Student: The target is the excreted virulence factor EspC, type VII ESX diderm, from Haloechinothrix: MGGYEAIIGEIRRRGEDAIDVGEATAKVELGEAAGGIAAAMPGSAETPGEAEQLSEHWEGVLRDLGRRVSSYGDDMVRAAERYEEEDEPAAENLRLHTPGPGGPV

The starting minibinder is: MSKKLKRAKKKLLKILKEAEKLVDKKIKKVKKKKKKSGDEDEEEDELYLKKTKKFLGRMKRDYDSLKSEKQYKKAINFVEKLIIVLLL

Co-folded model of the target and the binder:
Amino acid sequence: MGGYEAIIGEIRRRGEDAIDVGEATAKVELGEAAGGIAAAMPGSAETPGEAEQLSEHWEGVLRDLGRRVSSYGDDMVRAAERYEEEDEPAAENLRLHTPGPGGPV
Amino acid sequence: MSKKLKRAKKKLLKILKEAEKLVDKKIKKVKKKKKKSGDEDEEEDELYLKKTKKFLGRMKRDYDSLKSEKQYKKAINFVEKLIIVLLL
């Protein structure tokens, strides 16, 4: 296994880790917990509504963050897969196509 | 008041104070970014951080309205999730 394959393997592993982190982040829920504030404080005019508003906003932030992290991880895995598919032909092509000395670019 | 209820009450107060410190740090960070860019997303972030700070202050003032361990557990659970958000 050459250094090139080790680098590609590391890119894949990092991509898979990012997918897992993104999924865990997107699963964090606040809504049921916010509903518990309403039940706990029935005499409060503002606090239950505030908890619901915060939960909706922050859940959206976490879902968006988790999706972006997972998408980044997916891109890394796909990039690693492309490099693996092209690795052998690229190396052979370099040996066969040596440009002339001082030739035009 | 049972020992379990006293422990839940103390835990709620502890994490409320911790969350207040974290939200203050986040507000400072967002204000610095807002001065540089003026982005509407950063203005919305500051708005909801200020709303979070106000909520935490109300909870700290009014937590005596919680009368059972179940109610304290629900409040603790929500504040712990807010702390997760504030740490990211």

Tutor: Every structure and binding effect here is a computed estimate that would need confirming by experiment.

Student: The first variant changes the binder's Phe55 to Trp, Ala75 to Leu and Val85 to Ile. Phe55, in helix 2, rests on target Thr47, Ala51 and Leu54. In helix 3, Ala75 grazes target Ile37, and Val85 meets Trp58 and Leu62. Does binding improve, suffer or hold?

Tutor: It likely suffers. Trp55 gains target Ile37 and Glu50 but loses Ala51, Leu75 meets Ile37, and Ile85 adds Leu30. The extra bulk may fit poorly, though no single edit can be blamed.

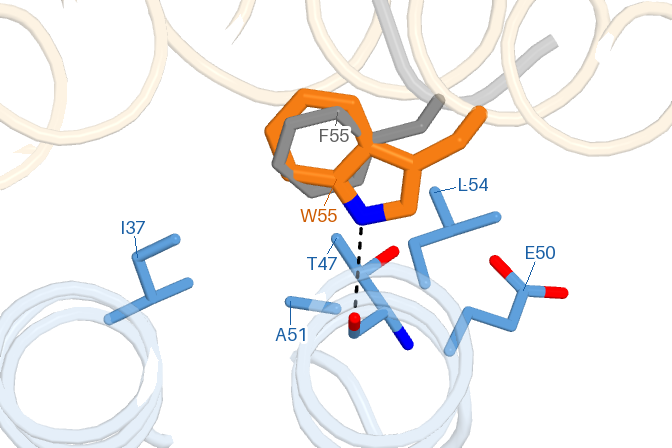
Phe55 to Trp near target Ile37, Thr47 and Leu54, with the old side chain gray, the new one orange and target residues blue. The close-ups each come from a single predicted structure, whose polar contacts are dashed; a bond that most other predictions lack is treated as absent in the text.

Student: Would Tyr48 to Pro, Phe55 to His and Asp62 to Glu tighten or loosen the grip? All lie in helix 2, with Tyr48 against target His57 and Trp58, and Asp62 just brushing Met41.

Tutor: Loosen it, the predictions say, although His55 hydrogen-bonds to target Glu50, and Glu62 to Ser44 and Thr47. Proline may strain the helix, and histidine offers less hydrophobic surface than phenylalanine.

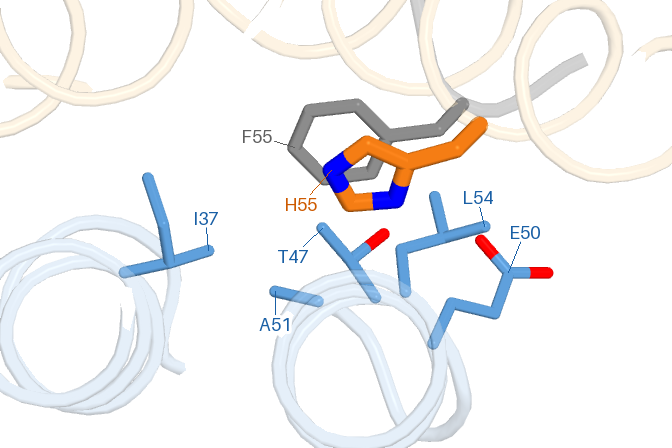
Phe55 to His near target Thr47, Glu50 and Leu54.

Student: Is complex formation favoured by Arg58 to Tyr, Asn77 to Asp and Phe78 to Glu? Arg58 forms salt bridges with target Glu46 and Glu50. In helix 3, Asn77 skims target Ala33, and Phe78 nestles among Leu30, Ala33, Ala34, Ile37 and Ala51.

Tutor: It is predicted to be strongly disfavoured, and no reliable bound arrangement emerges. Removing the salt bridges and putting a charge into a hydrophobic pocket could each be costly.

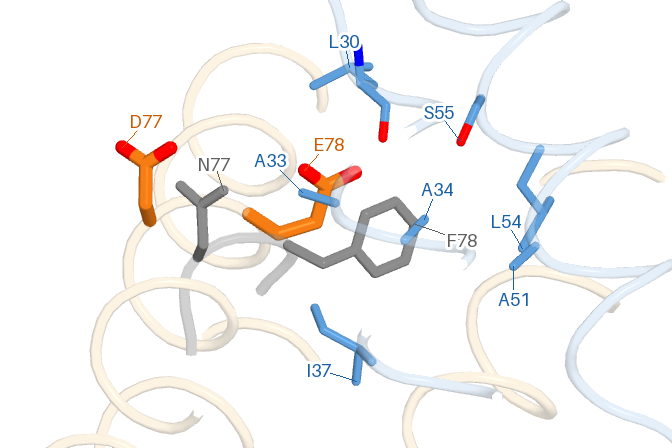
Phe78 to Glu and Asn77 to Asp near target Leu30, Ala33 and Ile37.

Student: Good or bad for binding: Asp62 to Glu alone, at that light touch on target Met41?

Tutor: Good, by prediction, and this becomes the working design. Glu62 lies against target Met41 and hydrogen-bonds to Ser44 and Thr47, probably because the extra methylene brings its carboxylate within reach. The earlier setback with Glu62 therefore points to the accompanying edits.

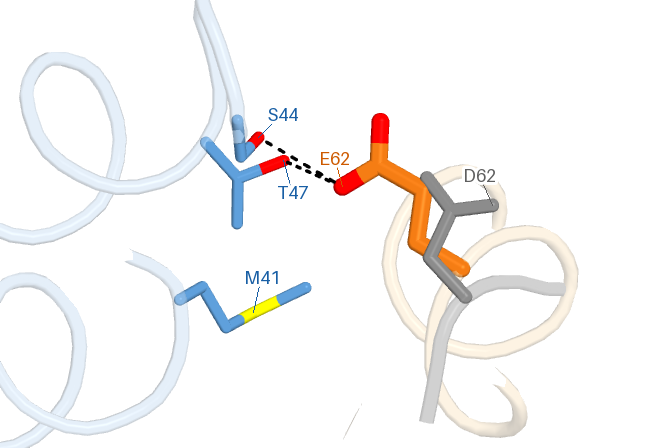
Asp62 to Glu near target Met41, Ser44 and Thr47.

Student: What is the estimate for Phe78 to Tyr, Lys81 to Met and Leu82 to Phe, all in helix 3? Phe78 fills its pocket, Lys81 lies along target Glu29, Leu30 and Ala33, and Leu82 hardly reaches Leu30 and Trp58.

Tutor: They likely impair binding greatly. Tyr78 loses target Ala51, Met81 gives up Glu29 and Ala33 for Val28, and Phe82 meets Leu54 and Trp58. Neighbouring rings may crowd each other.

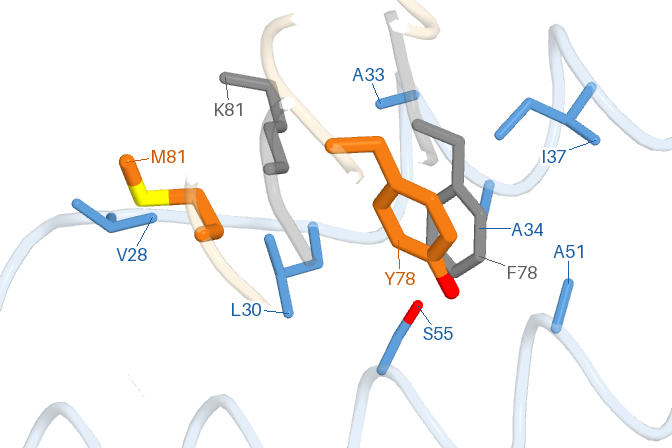
Phe78 to Tyr and Lys81 to Met near target Val28, Leu30 and Ile37.

Student: Would Glu62 to His, where the binder hydrogen-bonds to target Ser44 and Thr47, tighten or loosen the hold?

Tutor: It is expected to loosen it. His62 touches target Met41 and Pro42 but makes neither hydrogen bond, and the binder's Arg58 loses its salt bridge to target Glu46. This polar network seems to matter more than the added packing.

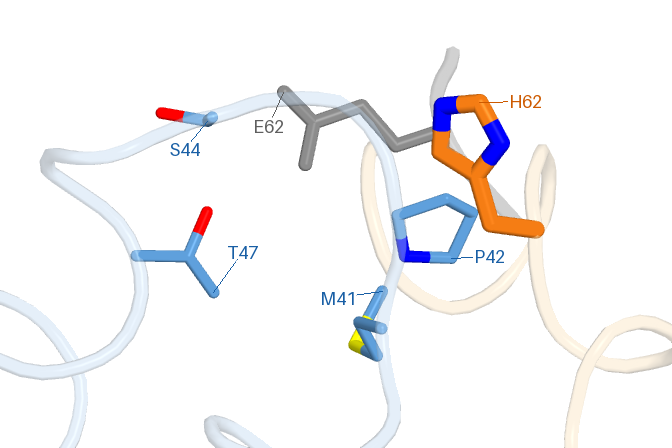
Glu62 to His near target Met41, Pro42, Ser44 and Thr47.

Student: Do Met59 to His, Phe78 to Val and Leu88 to Asp favour the complex? Met59, in helix 2, contacts target Met41 and Thr47, Phe78 occupies its pocket, and the terminal Leu88 touches target Leu65.

Tutor: They heavily disfavour it in the modelling, which finds no convincing placement. Valine probably underfills the pocket, while the other edits make hydrophobic contacts polar.

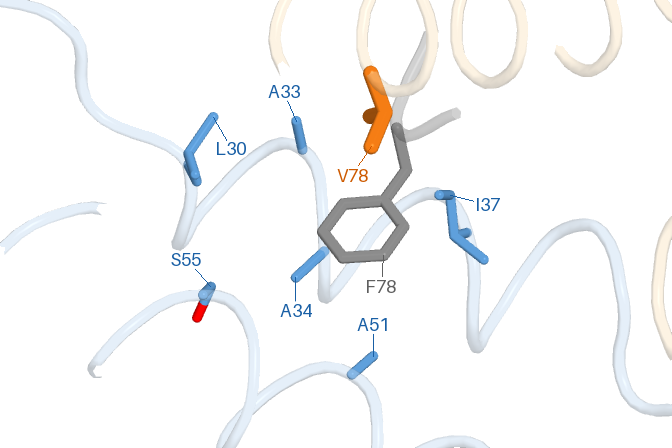
Phe78 to Val near target Leu30, Ala33 and Ile37.

Student: Are Leu49 to Ala, Leu66 to Ala and Leu82 to Tyr good or bad? Leu49, in helix 2, leans on target Trp58. Leu66, in a loop, covers target Ala40 and Met41, and Leu82 makes only glancing contact.

Tutor: Very bad for predicted binding. Tyr82 fits against target Leu30, Leu54 and Trp58 and hydrogen-bonds to Ser55, but both alanines scarcely reach their partners. The lost leucine packing may outweigh that gain, or the ring itself may be unwelcome.

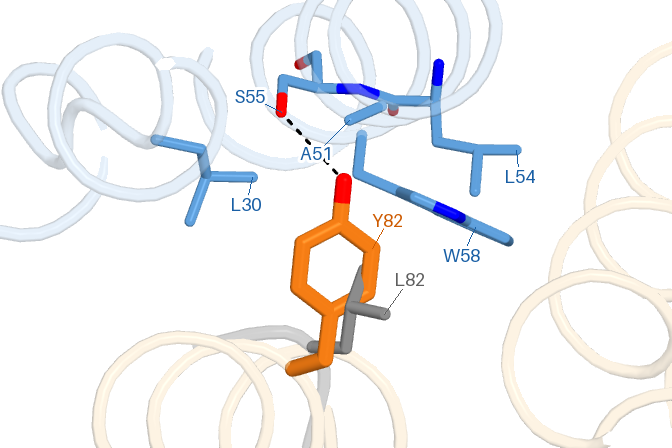
Leu82 to Tyr near target Leu54, Ser55 and Trp58.

Student: Does Phe78 to Tyr alone, in that hydrophobic pocket, improve, impair or maintain binding?

Tutor: It likely maintains it, and Phe78 stays. Tyr78 hydrogen-bonds to the backbone of target Ala51 but loses Leu30, perhaps an even trade.

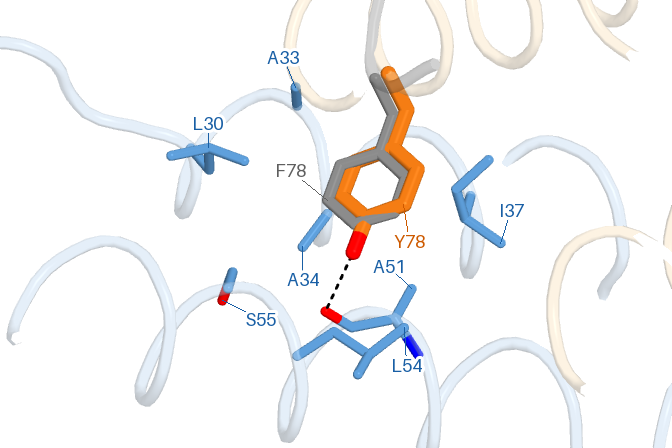
Phe78 to Tyr near target Leu30, Ile37 and Ala51.

Student: And would Phe78 to Leu, in the same pocket, tighten or loosen the grip?

Tutor: Loosen it sharply, as computed. Leu78 keeps target Leu30 and Ala33 but misses Ala34, Ile37 and Ala51. Being hydrophobic is apparently insufficient without an aromatic ring's reach.

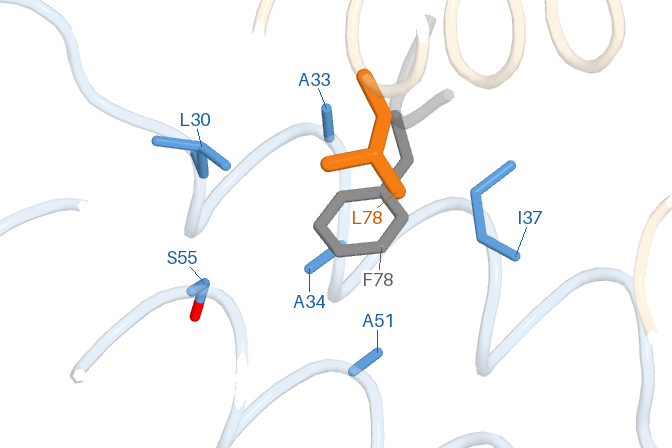
Phe78 to Leu near target Leu30, Ala33, Ile37 and Ala51.

Student: Is the complex favoured by Phe55 to Tyr, Glu62 to Gln and Phe78 to Tyr? These touch the target's Thr47–Leu54 stretch, its Ser44 and Thr47 hydroxyls, and its pocket, respectively.

Tutor: It is predicted to be markedly disfavoured. Tyr55 loses target Thr47, Gln62 makes neither hydrogen bond, and Tyr78 loses Ala51. Since Tyr78 alone is tolerated, suspicion falls on the other edits or the combination.

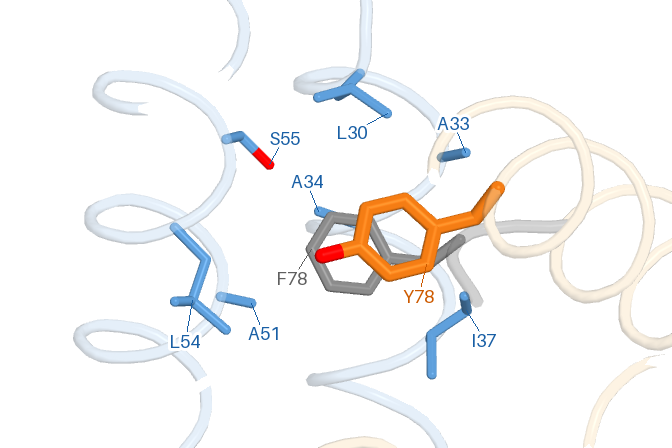
Phe78 to Tyr near target Ala33, Ile37 and Ala51.

Student: Good or bad: Tyr48 to Trp, Ser65 to Ile and Asn77 to Ala? Tyr48 lies on target His57 and Trp58, Ser65 in helix 2 grazes Met41, and Asn77 skims Ala33.

Tutor: Good, the predictions suggest, and all three join the working design. Trp48 spreads over target Gln53, Leu54, His57 and Trp58, Ile65 meets Met41 and Ser44, and Ala77 remains peripheral. Broader hydrophobic coverage at both ends of helix 2 plausibly helps, but the credit cannot be divided.

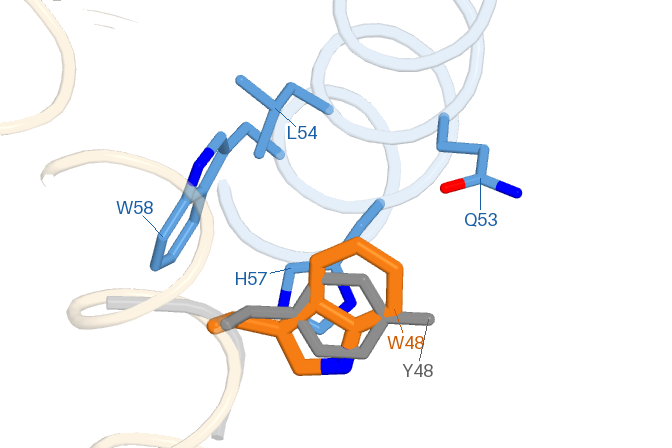
Tyr48 to Trp near target Gln53, Leu54, His57 and Trp58.

Student: What would you estimate for Leu49 to Val, Ala77 to Thr and Leu82 to Arg? Leu49 contacts target Trp58, while Ala77 only brushes Ala33, and Leu82 Leu30 and Trp58.

Tutor: Binding is likely much impaired, with no dependable complex modelled. Arginine may bring charge into a hydrophobic region, and valine and threonine suit helices less well than the residues they replace.

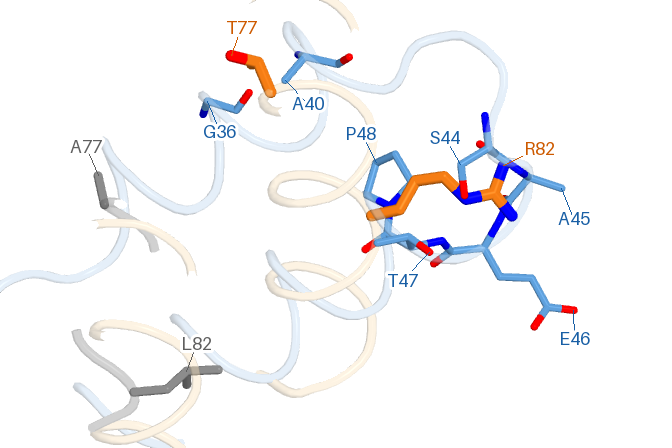
Leu82 to Arg and Ala77 to Thr, overlaid on the working design's pose, with target Ala40, Glu46 and Thr47 among the residues drawn.

Student: Would Gln71 to Ala, Ala75 to Leu and Phe78 to Tyr tighten or loosen things? Gln71, in helix 3, hydrogen-bonds to the backbone of target Ala40, Ala75 grazes Ile37, and Phe78 sits in its pocket.

Tutor: The expected grip is looser. Leu75 reaches target Ile37 and Met41, and Tyr78 bonds to the Ala51 backbone, but Ala71 cannot keep glutamine's hydrogen bond. That loss, or leucine's bulk, may be responsible.

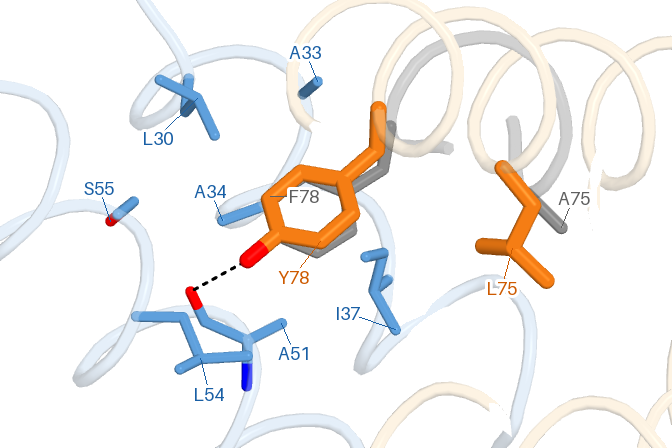
Phe78 to Tyr and Ala75 to Leu near target Ala33, Ile37 and Ala51.

Student: Does Ala75 to Val, beside target Ile37, favour or disfavour the complex?

Tutor: Neither, by prediction, so Ala75 stays. Val75 contacts target Ile37 and Met41, but filling this space seems to add little.

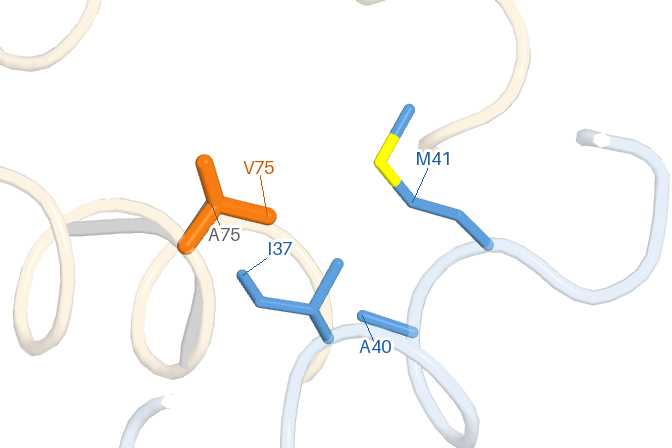
Ala75 to Val near target Ile37, Ala40 and Met41.

Student: Is Glu20 to Ile good or bad? It sits in helix 1, without steady target contact.

Tutor: Very bad in the predictions, which yield no trustworthy binding mode. Interface contacts don't explain this; the binder's own fold may be disturbed.

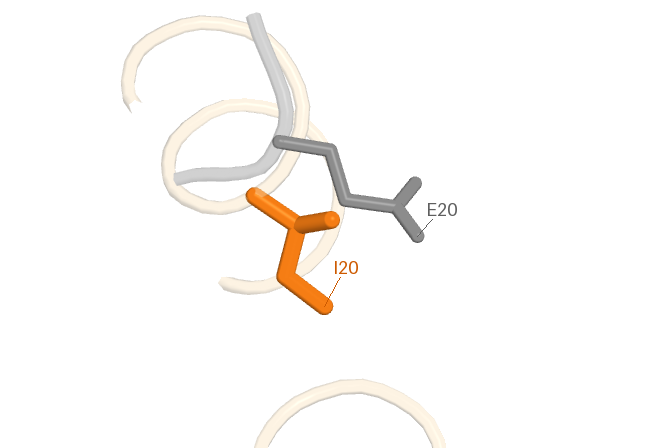
Glu20 to Ile, overlaid on the working design's pose, with no target residue near enough to draw.

Student: Does Lys81 to Val improve, impair or maintain binding? Lys81 now lies along target Glu29 and Leu30 and hydrogen-bonds to the Glu29 backbone.

Tutor: It likely impairs it. Val81 keeps only target Leu30, presumably lacking lysine's reach and donor group. The binder's Gln71 also loses its bond to target Ala40.

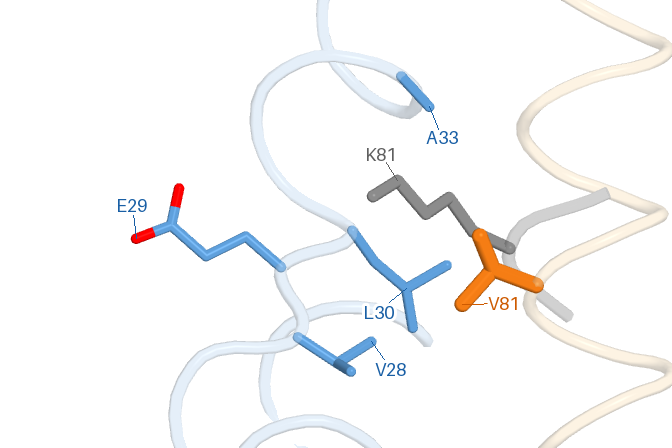
Lys81 to Val near target Glu29 and Leu30.

Student: Would Met59 to Val, now against target Met41, tighten or loosen the grip?

Tutor: Neither, likely, and Met59 stays. Val59 only skims target Ile37 and Thr47, but small contact gains elsewhere may compensate.

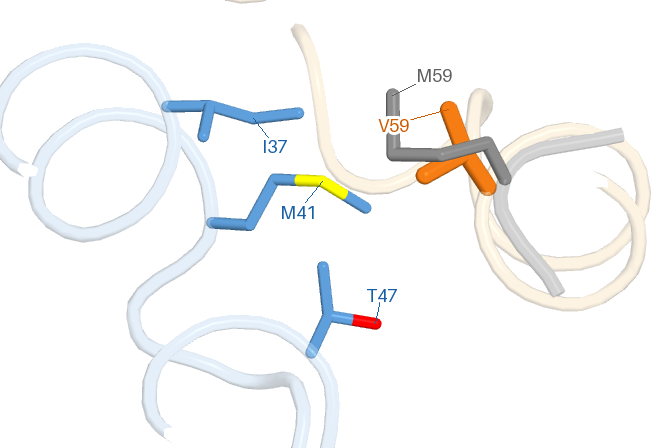
Met59 to Val near target Ile37, Met41 and Thr47.

Student: Which design is best overall?

Tutor: The working design, carrying Tyr48 to Trp, Asp62 to Glu, Ser65 to Ile and Asn77 to Ala. It is predicted to bind far better than the start, with a confidently modelled interface: MSKKLKRAKKKLLKILKEAEKLVDKKIKKVKKKKKKSGDEDEEEDELWLKKTKKFLGRMKREYDILKSEKQYKKAIAFVEKLIIVLLL

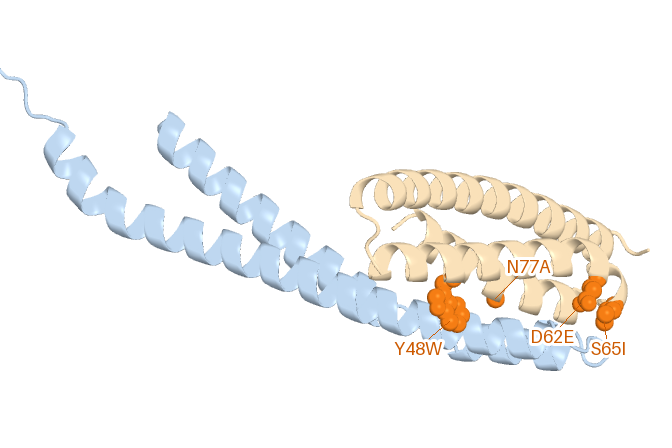
The whole final complex, with the target pale blue, the binder pale orange and side chains that differ from the start as orange spheres.

Student: So what does this target want from a binder?

Tutor: The predictions favour an aromatic ring at binder position 78, Phe or Tyr, in the pocket between target Leu30, Ile37 and Ala51. They favour Glu62 bonding to target Ser44 and Thr47, and Lys81 reaching the Glu29 backbone.

Other preferences rest on combined edits. The binder's Trp48, Leu49 and Val85 surround target Trp58, Phe55 covers Leu54, and Ile65 and Leu66 cover Met41. Among its polar residues, Arg58 pairs with target Glu46 and Glu50, and Gln71 bonds to the Ala40 backbone.

Binder positions 59 and 75 tolerate valine without predicted gain. The modelling argues against smaller or charged residues at 78, histidine at 62, valine at 81 and isoleucine at 20, and less directly against replacing Phe55 or enlarging Leu82.